The surface we are looking at is formed by two helical stretches and the loops beside them, with leucines, alanines and tryptophans lying among polar and charged side chains. It belongs to a Sphingomonadaceae protein annotated as calpastatin.

Here is the target: MTDEYELQRFVDAQSAIYENAIGQLRGKALDPAWMAFVFPRFVNCYHDPSTETFAIGSLDEARAYLAHPLLGPRMRESIAALAWLHDLDPAEVLSEQDRQYLHSSLTLFGEATAEPLMRQMLALWFDCRADETTMVQLDLRP

And here is our starting minibinder, 65 residues long: MSEREKIVEAVRKRYEEAEKNATGSEEDAKEIRKYKKLLAMGESSLDDPDGFAFFLEVLARALSQ

The two are predicted to dock like this:
């Protein structure tokens, strides 16, 4: 069976760092070094050649990511860990770019599932607002 | 009023009290932002029992600091 979306790139990128990243999140630390491949953004938003390899290209890829037996549980674990940071202001702990990437990621994956987790984190971190850039691009490229 | 709605209403009252008692300090502003975020999450969780259970976990931790 082929990996139609080449999701192995995320598995490989996370293999050396995921446990450390989740530990930092649970300790209320955010490290931009791993944000781009733990919280992937939509490829059509916030163009950045340095992280483009780890951008998600479609809603179908996002759905496949969430269904992946390793990446799906990791995504849910890492998004849920953001709840421990509820007293932090994203502007105080993230660069503007990383904040935009997180906002895009929550919005994209929130459109890819009926589960409430991403919507709950949008409520908690982004005033219940979906990232408009991501929503516009998804509407243009269904 | 459902039990979930009662819990969210209690958070709303804490948000309203934080606003009412605010002195303009940064500490008061942080408390208002905290309850505003928790209220928004609670309201977005009302329609899904599993989502609401997760919200309660977050709420309990926030109230314990």
């Amino acid at each position: 069976m082929t990996d139609e979306y080449e999701l192995q790139r995320f598995v490989d990128a996370q293999s050396a760092i995921y446990e450390n990243a989740i530990g930092q999140l649970r300790g209320k630390a955010l490290d931009p070094a791993w944000m781009a491949f733990v919280f992937p953004r939509f490829v059509n938003c916030y163009h950045d050649p340095s992280t483009e390899t780890f951008a998600i290209g479609s809603l179908d890829e996002a759905r496949a990511y969430l269904a992946h037996p390793l990446l799906g549980p990791r995504m849910r674990e890492s998004i849920a860990a953001l709840a421990w940071l509820h007293d932090l202001d994203p502007a105080e702990v993230l660069s503007e770019q990383d904040r935009q990437y997180l906002h895009s990621s929550l919005t994209l994956f929130g459109e890819a599932t009926a589960e409430p987790l991403m919507r709950q984190m949008l409520a908690l971190w982004f005033d219940c607002r979906a990232d408009e850039t991501t929503m516009v691009q998804l509407d243009l490229r269904p | 009023m459902s039990e979930r709605e009662k819990i969210v209403e209690a958070v709303r009252k804490r948000y309203e009290e934080a606003e009412k008692n605010a002195t303009g300090s940064e500490e008061d502003a942080k408390e208002i932002r905290k309850y505003k975020k928790l209220l928004a999450m609670g309201e977005s969780s009302l329609d899904d029992p599993d989502g609401f259970a997760f919200f309660l976990e977050v709420l309990a931790r926030a109230l314990s600091q």

Every structure is predicted, and every verdict on binding is computed from those structures rather than measured.

The binder's second helix lies along the target's Arg119, Gln120, Ala123 and Leu124, while its third covers the target's Ala80, Ala83, Trp84 and Leu117. Each variant is made from the best design so far, which we call the parent.

With leucine in place of Ala40 and lysine in place of Glu57, predicted binding stays about level. On the second helix, leucine keeps alanine's contact with the target's Ala123 and reaches Asp127 and Cys128. On the third, lysine gives up a glancing touch on the target's Trp84. The pair brings no net gain, so we keep the starting design.

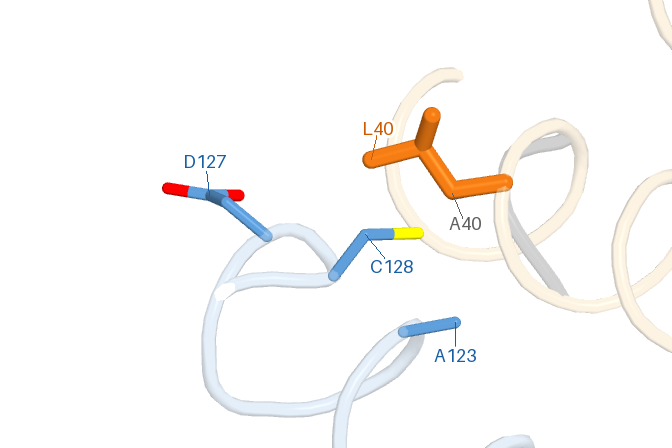
Leucine (orange) in place of Ala40 (gray), with the target's Ala123, Asp127 and Cys128 in blue. In every panel, a dashed line is a polar contact in that particular model; some don't hold up in repeat predictions, and the text doesn't count them.

A change is made to the binder: glutamate in place of Ser44. The predicted outcome is an improvement. Serine, on the second helix, rests against the target's Arg119 and hydrogen-bonds to it through the backbone. Glutamate forms a salt bridge with that arginine and also meets Gln120, so charge pairing is the likely benefit. This becomes the parent.

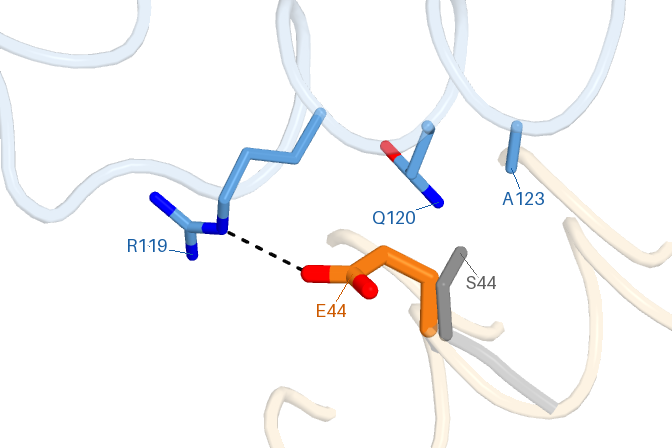
Glutamate in place of Ser44, beside the target's Arg119, Gln120 and Ala123.

Once we have tyrosine in place of Lys37 and tryptophan in place of Glu44, expected affinity is far lower. In the parent, Lys37 on the second helix hydrogen-bonds to the target backbone at His86 and Leu88, and Glu44 pairs with Arg119. Removing both charges may undo those anchors, but the variant cannot be placed reliably, and we cannot apportion blame.

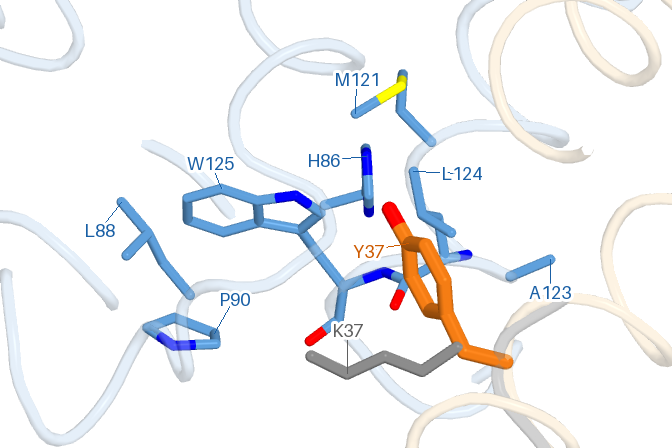
Tyrosine in place of Lys37, laid onto the parent's pose near the target's His86, Leu88 and Leu124.

The binder is changed by putting arginine in place of Lys37 and tyrosine in place of Glu44. What follows is enhanced binding in the model. Arginine hydrogen-bonds to the target backbone at Leu88, Leu124 and Trp125 and forms a salt bridge with Asp89; its broad, donor-rich tip seems suited to gathering carbonyls. Tyrosine gives up the salt bridge to the target's Arg119 but lies against it, Pro116 and Gln120. Both changes go forward.

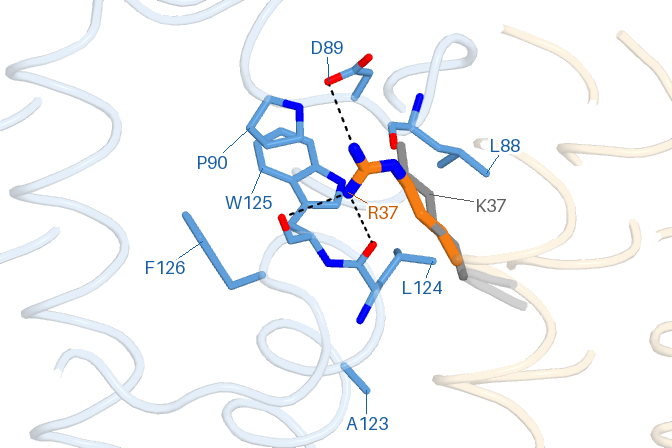
Arginine in place of Lys37, among the target's Leu88, Asp89, Leu124 and Trp125.

We check phenylalanine in place of Met41 and glutamate in place of Tyr44 in silico, and it looks like a wash. On the second helix, phenylalanine keeps methionine's contacts with the target's Gln120 and Leu124 and adds Met121, while glutamate restores the bridge to Arg119. The binder's Ser45 and Gly51 lose their hydrogen bonds to Gln120, and its Asp48 gains one. Gains and losses may cancel, and the parent stays.

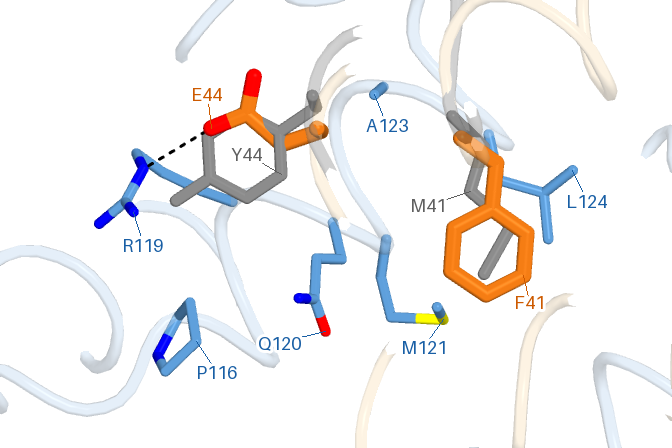
Phenylalanine in place of Met41 and glutamate in place of Tyr44, with the target's Arg119, Gln120 and Leu124.

Computed against the target, glutamine in place of Gly51 lands far below the parent. This third-helix position keeps its backbone hydrogen bond to the target's Gln120, and the new side chain touches Pro116 and Gln120. The binder's Lys36 even gains a salt bridge to the target's Asp127. These contacts don't explain the drop; perhaps glycine allows a closer fit.

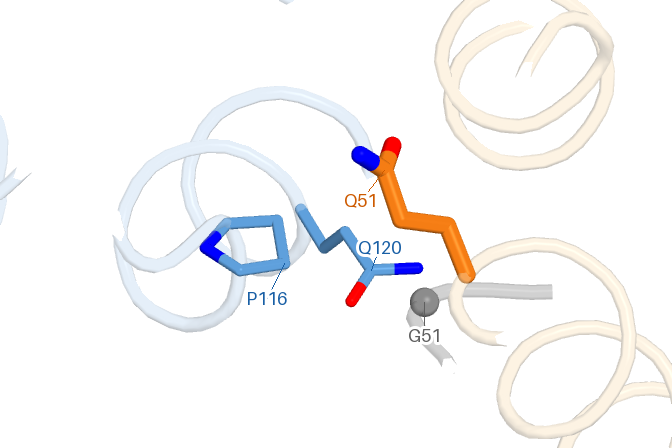
Glutamine in place of Gly51, next to the target's Pro116 and Gln120.

With phenylalanine in place of Ala22 and arginine in place of Lys34, predicted binding falls sharply. Ala22 sits in a binder loop with no lasting target contact, and Lys34, on the second helix, only grazes the target's Leu88. The variant yields no trustworthy arrangement of the complex, so the cause stays open.

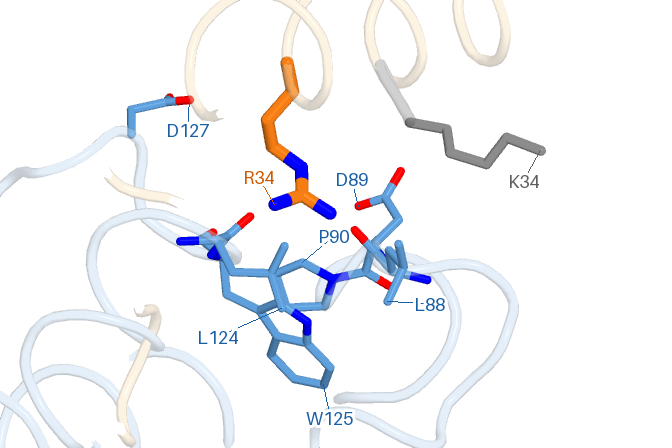
Arginine in place of Lys34, laid onto the parent's pose near the target's Leu88, Asp89 and Pro90.

Now the changes are arginine in place of Lys34 and phenylalanine in place of Met41. The modelled outcome is a steep decline. Arginine leans on the target's Asp87 where lysine brushed Leu88, and phenylalanine meets Gln120 and Leu124 just as methionine did. Nothing in those contacts accounts for so large a loss.

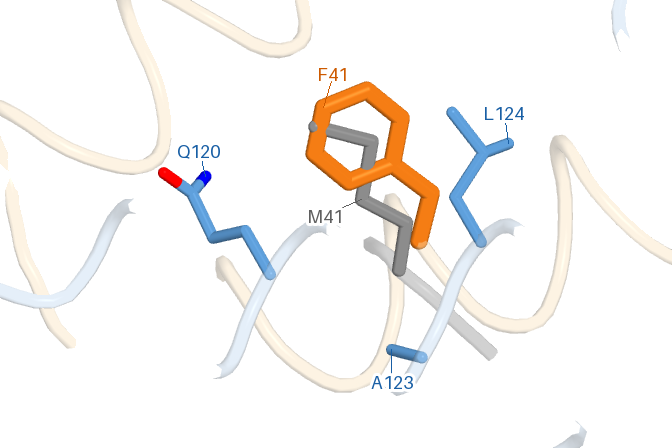
Phenylalanine in place of Met41, with the target's Gln120, Ala123 and Leu124.

Once the sequence carries phenylalanine in place of Arg37 and leucine in place of Ser45, affinity is predicted to be much lower. Neither new side chain can hydrogen-bond, so the binder presumably forfeits arginine's hold on the target backbone and the bond from serine, on the same helix, to the target's Gln120. No dependable pose emerges to confirm that.

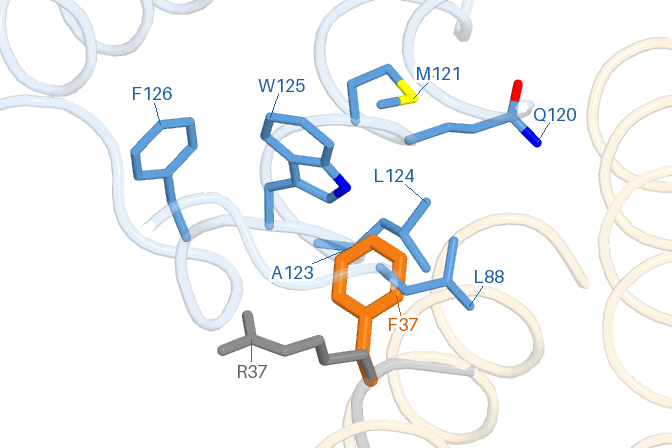
Phenylalanine in place of Arg37, laid onto the parent's pose near the target's Leu88, Leu124 and Trp125.

The binder next receives phenylalanine in place of Met41, alone. What follows is a severe impairment of predicted binding. The ring still meets the target's Gln120 and Leu124, but the binder's Ala40 loses touch with the target's Ala123. A rigid ring may settle less easily than flexible methionine. Context evidently matters, because the same ring, with glutamate at binder position 44, matched the parent.

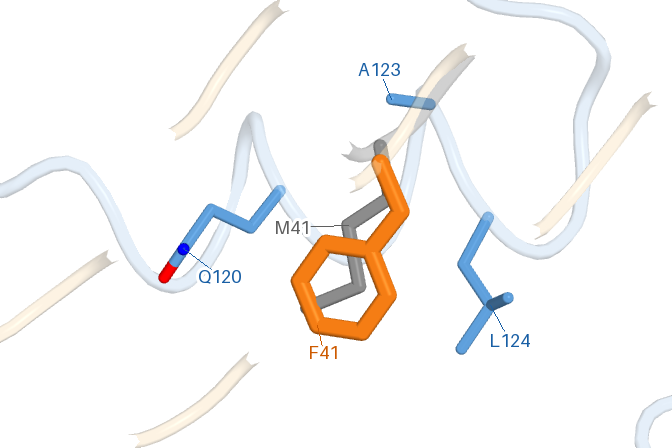
Phenylalanine in place of Met41, facing the target's Gln120, Ala123 and Leu124.

Checked in silico, tryptophan in place of Phe54 with isoleucine in place of Arg61 looks like a major downgrade. Both sit on the third helix. Tryptophan keeps the target's Ala80 and Leu117 and adds Ala83. Isoleucine touches the target's Trp84 and His86 but lacks arginine's hydrogen bond to the Trp84 backbone. Either the larger ring or the lost bond could be responsible.

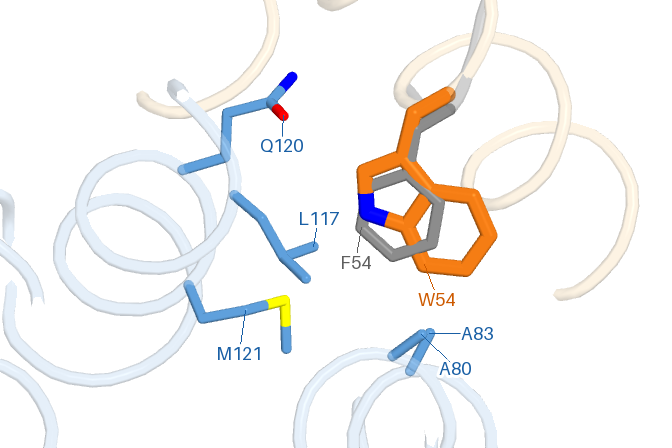
Tryptophan in place of Phe54, with the target's Ala80, Ala83 and Leu117.

The calculation puts glutamate in place of Tyr44, together with aspartate in place of Arg61, above the parent. Glutamate trades tyrosine's broader contact for the salt bridge with the target's Arg119. Aspartate stays against the target's Trp84 and hydrogen-bonds to His86 instead of the Trp84 backbone. The binder's Glu57 and Val58 now touch Trp84 and His86 respectively, and its Arg37 gains a bond to the His86 backbone while losing the bridge to Asp89. The two changes share the credit, and both enter the parent.

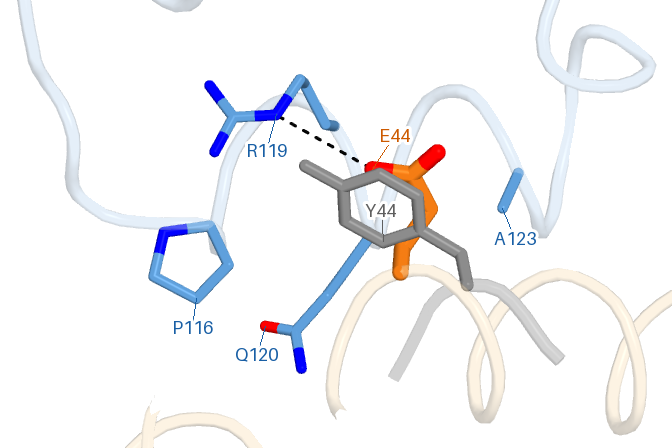
Glutamate in place of Tyr44, beside the target's Pro116, Arg119 and Gln120.

With glutamate in place of Asp50, modelled binding holds roughly steady. Neither side chain makes lasting contact with the target from this third-helix position, and the charge is the same, which probably explains the indifference. We keep aspartate.

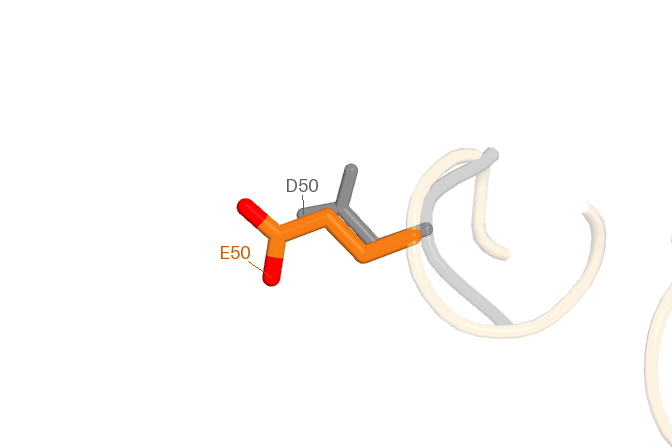
Glutamate in place of Asp50, with no target residue near enough to draw.

Two changes are made together: lysine in place of Glu44 and glutamine in place of Glu57. The expected result is a large decline in binding. Lysine puts a positive charge where glutamate paired with the target's Arg119, so repulsion is plausible. But Glu57, which rested on the target's Trp84, changes too, and without a credible pose we cannot separate the effects.

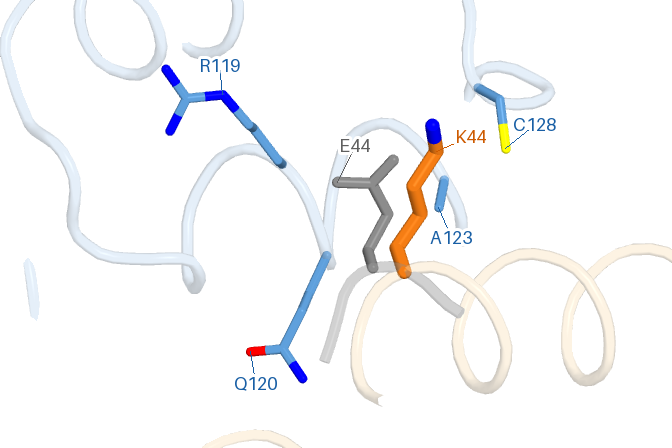
Lysine in place of Glu44, with the target's Arg119, Gln120 and Ala123.

Once arginine stands in place of Glu17, computed affinity is lower. This position is on the binder's first helix, and neither residue steadily engages the target. The binder's Arg37 actually regains its salt bridge with the target's Asp89, so the contacts leave the loss unexplained.

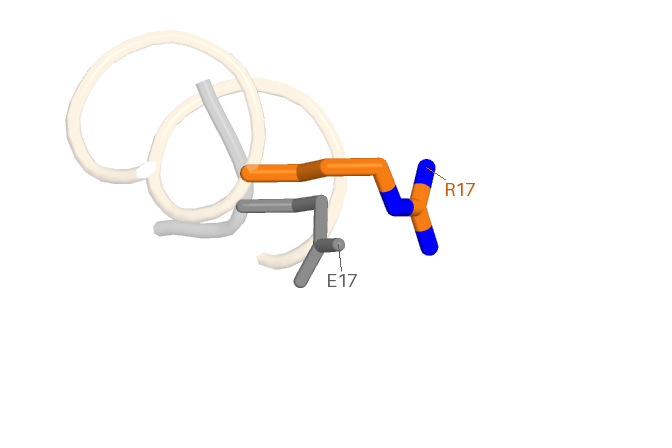
Arginine in place of Glu17, with no target residue close enough to show.

Evaluated against the target, isoleucine in place of Val58 is predicted to rank above the parent. Valine, on the third helix, touches only the target's His86, whereas isoleucine reaches Ala83 and Trp84 as well. Its extra carbon probably fills out this largely nonpolar patch, and we keep it.

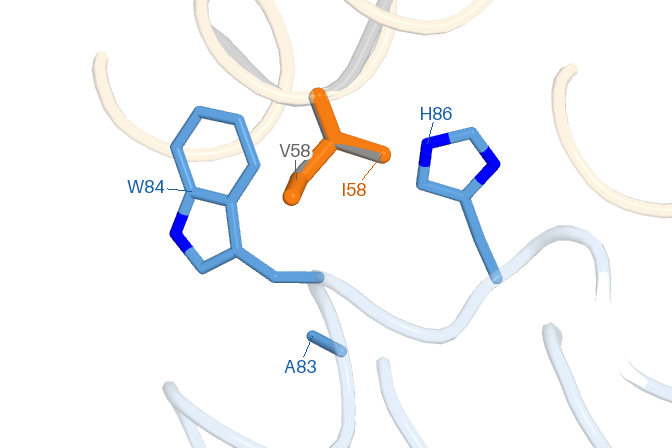
Isoleucine in place of Val58, against the target's Ala83, Trp84 and His86.

That variant is the best overall. It has arginine in place of Lys37, glutamate in place of Ser44, isoleucine in place of Val58 and aspartate in place of Arg61. Its interface is modelled with confidence, and it is predicted to bind far better than the starting design.

Here is its sequence: MSEREKIVEAVRKRYEEAEKNATGSEEDAKEIRKYKRLLAMGEESLDDPDGFAFFLEILADALSQ

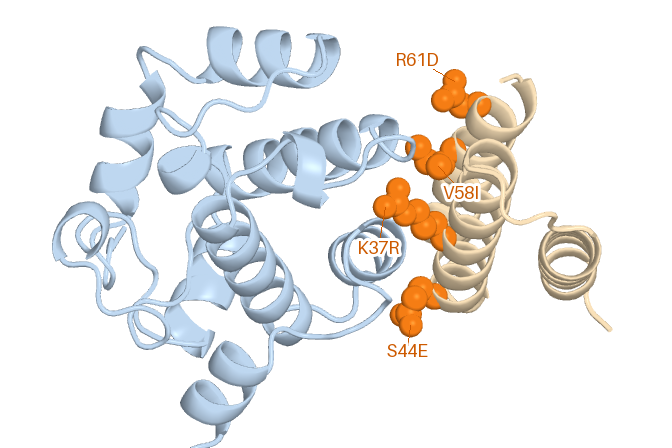
The whole final complex, target in pale blue and binder in pale orange, with side chains that differ from the start as orange spheres.

So what does this target want? On the binder's second helix, the predictions favor a long hydrogen-bond donor at position 37, with arginine reaching the target backbone at His86, Leu88 and Leu124. They favor glutamate at 44, opposite the target's Arg119, although tyrosine is also accommodated. Around these, the binder's Ala40 and flexible Met41 cover the target's Ala123 and Leu124, while its Ser45 and Gly51 hydrogen-bond to the target's Gln120.

On the third helix, they favor nonpolar packing from phenylalanine at 54 and isoleucine at 58, across the target's Ala80, Ala83, Trp84 and Leu117. Aspartate at 61 offers the target's His86 a polar partner, though it is never tested alone.

They argue against glutamine at binder position 51, arginine at 17, and phenylalanine at 41 alongside tyrosine at 44. Aromatic rings at 37, lysine at 44, and tryptophan at 54 with isoleucine at 61 also look best avoided, with the caution that this evidence comes from paired changes.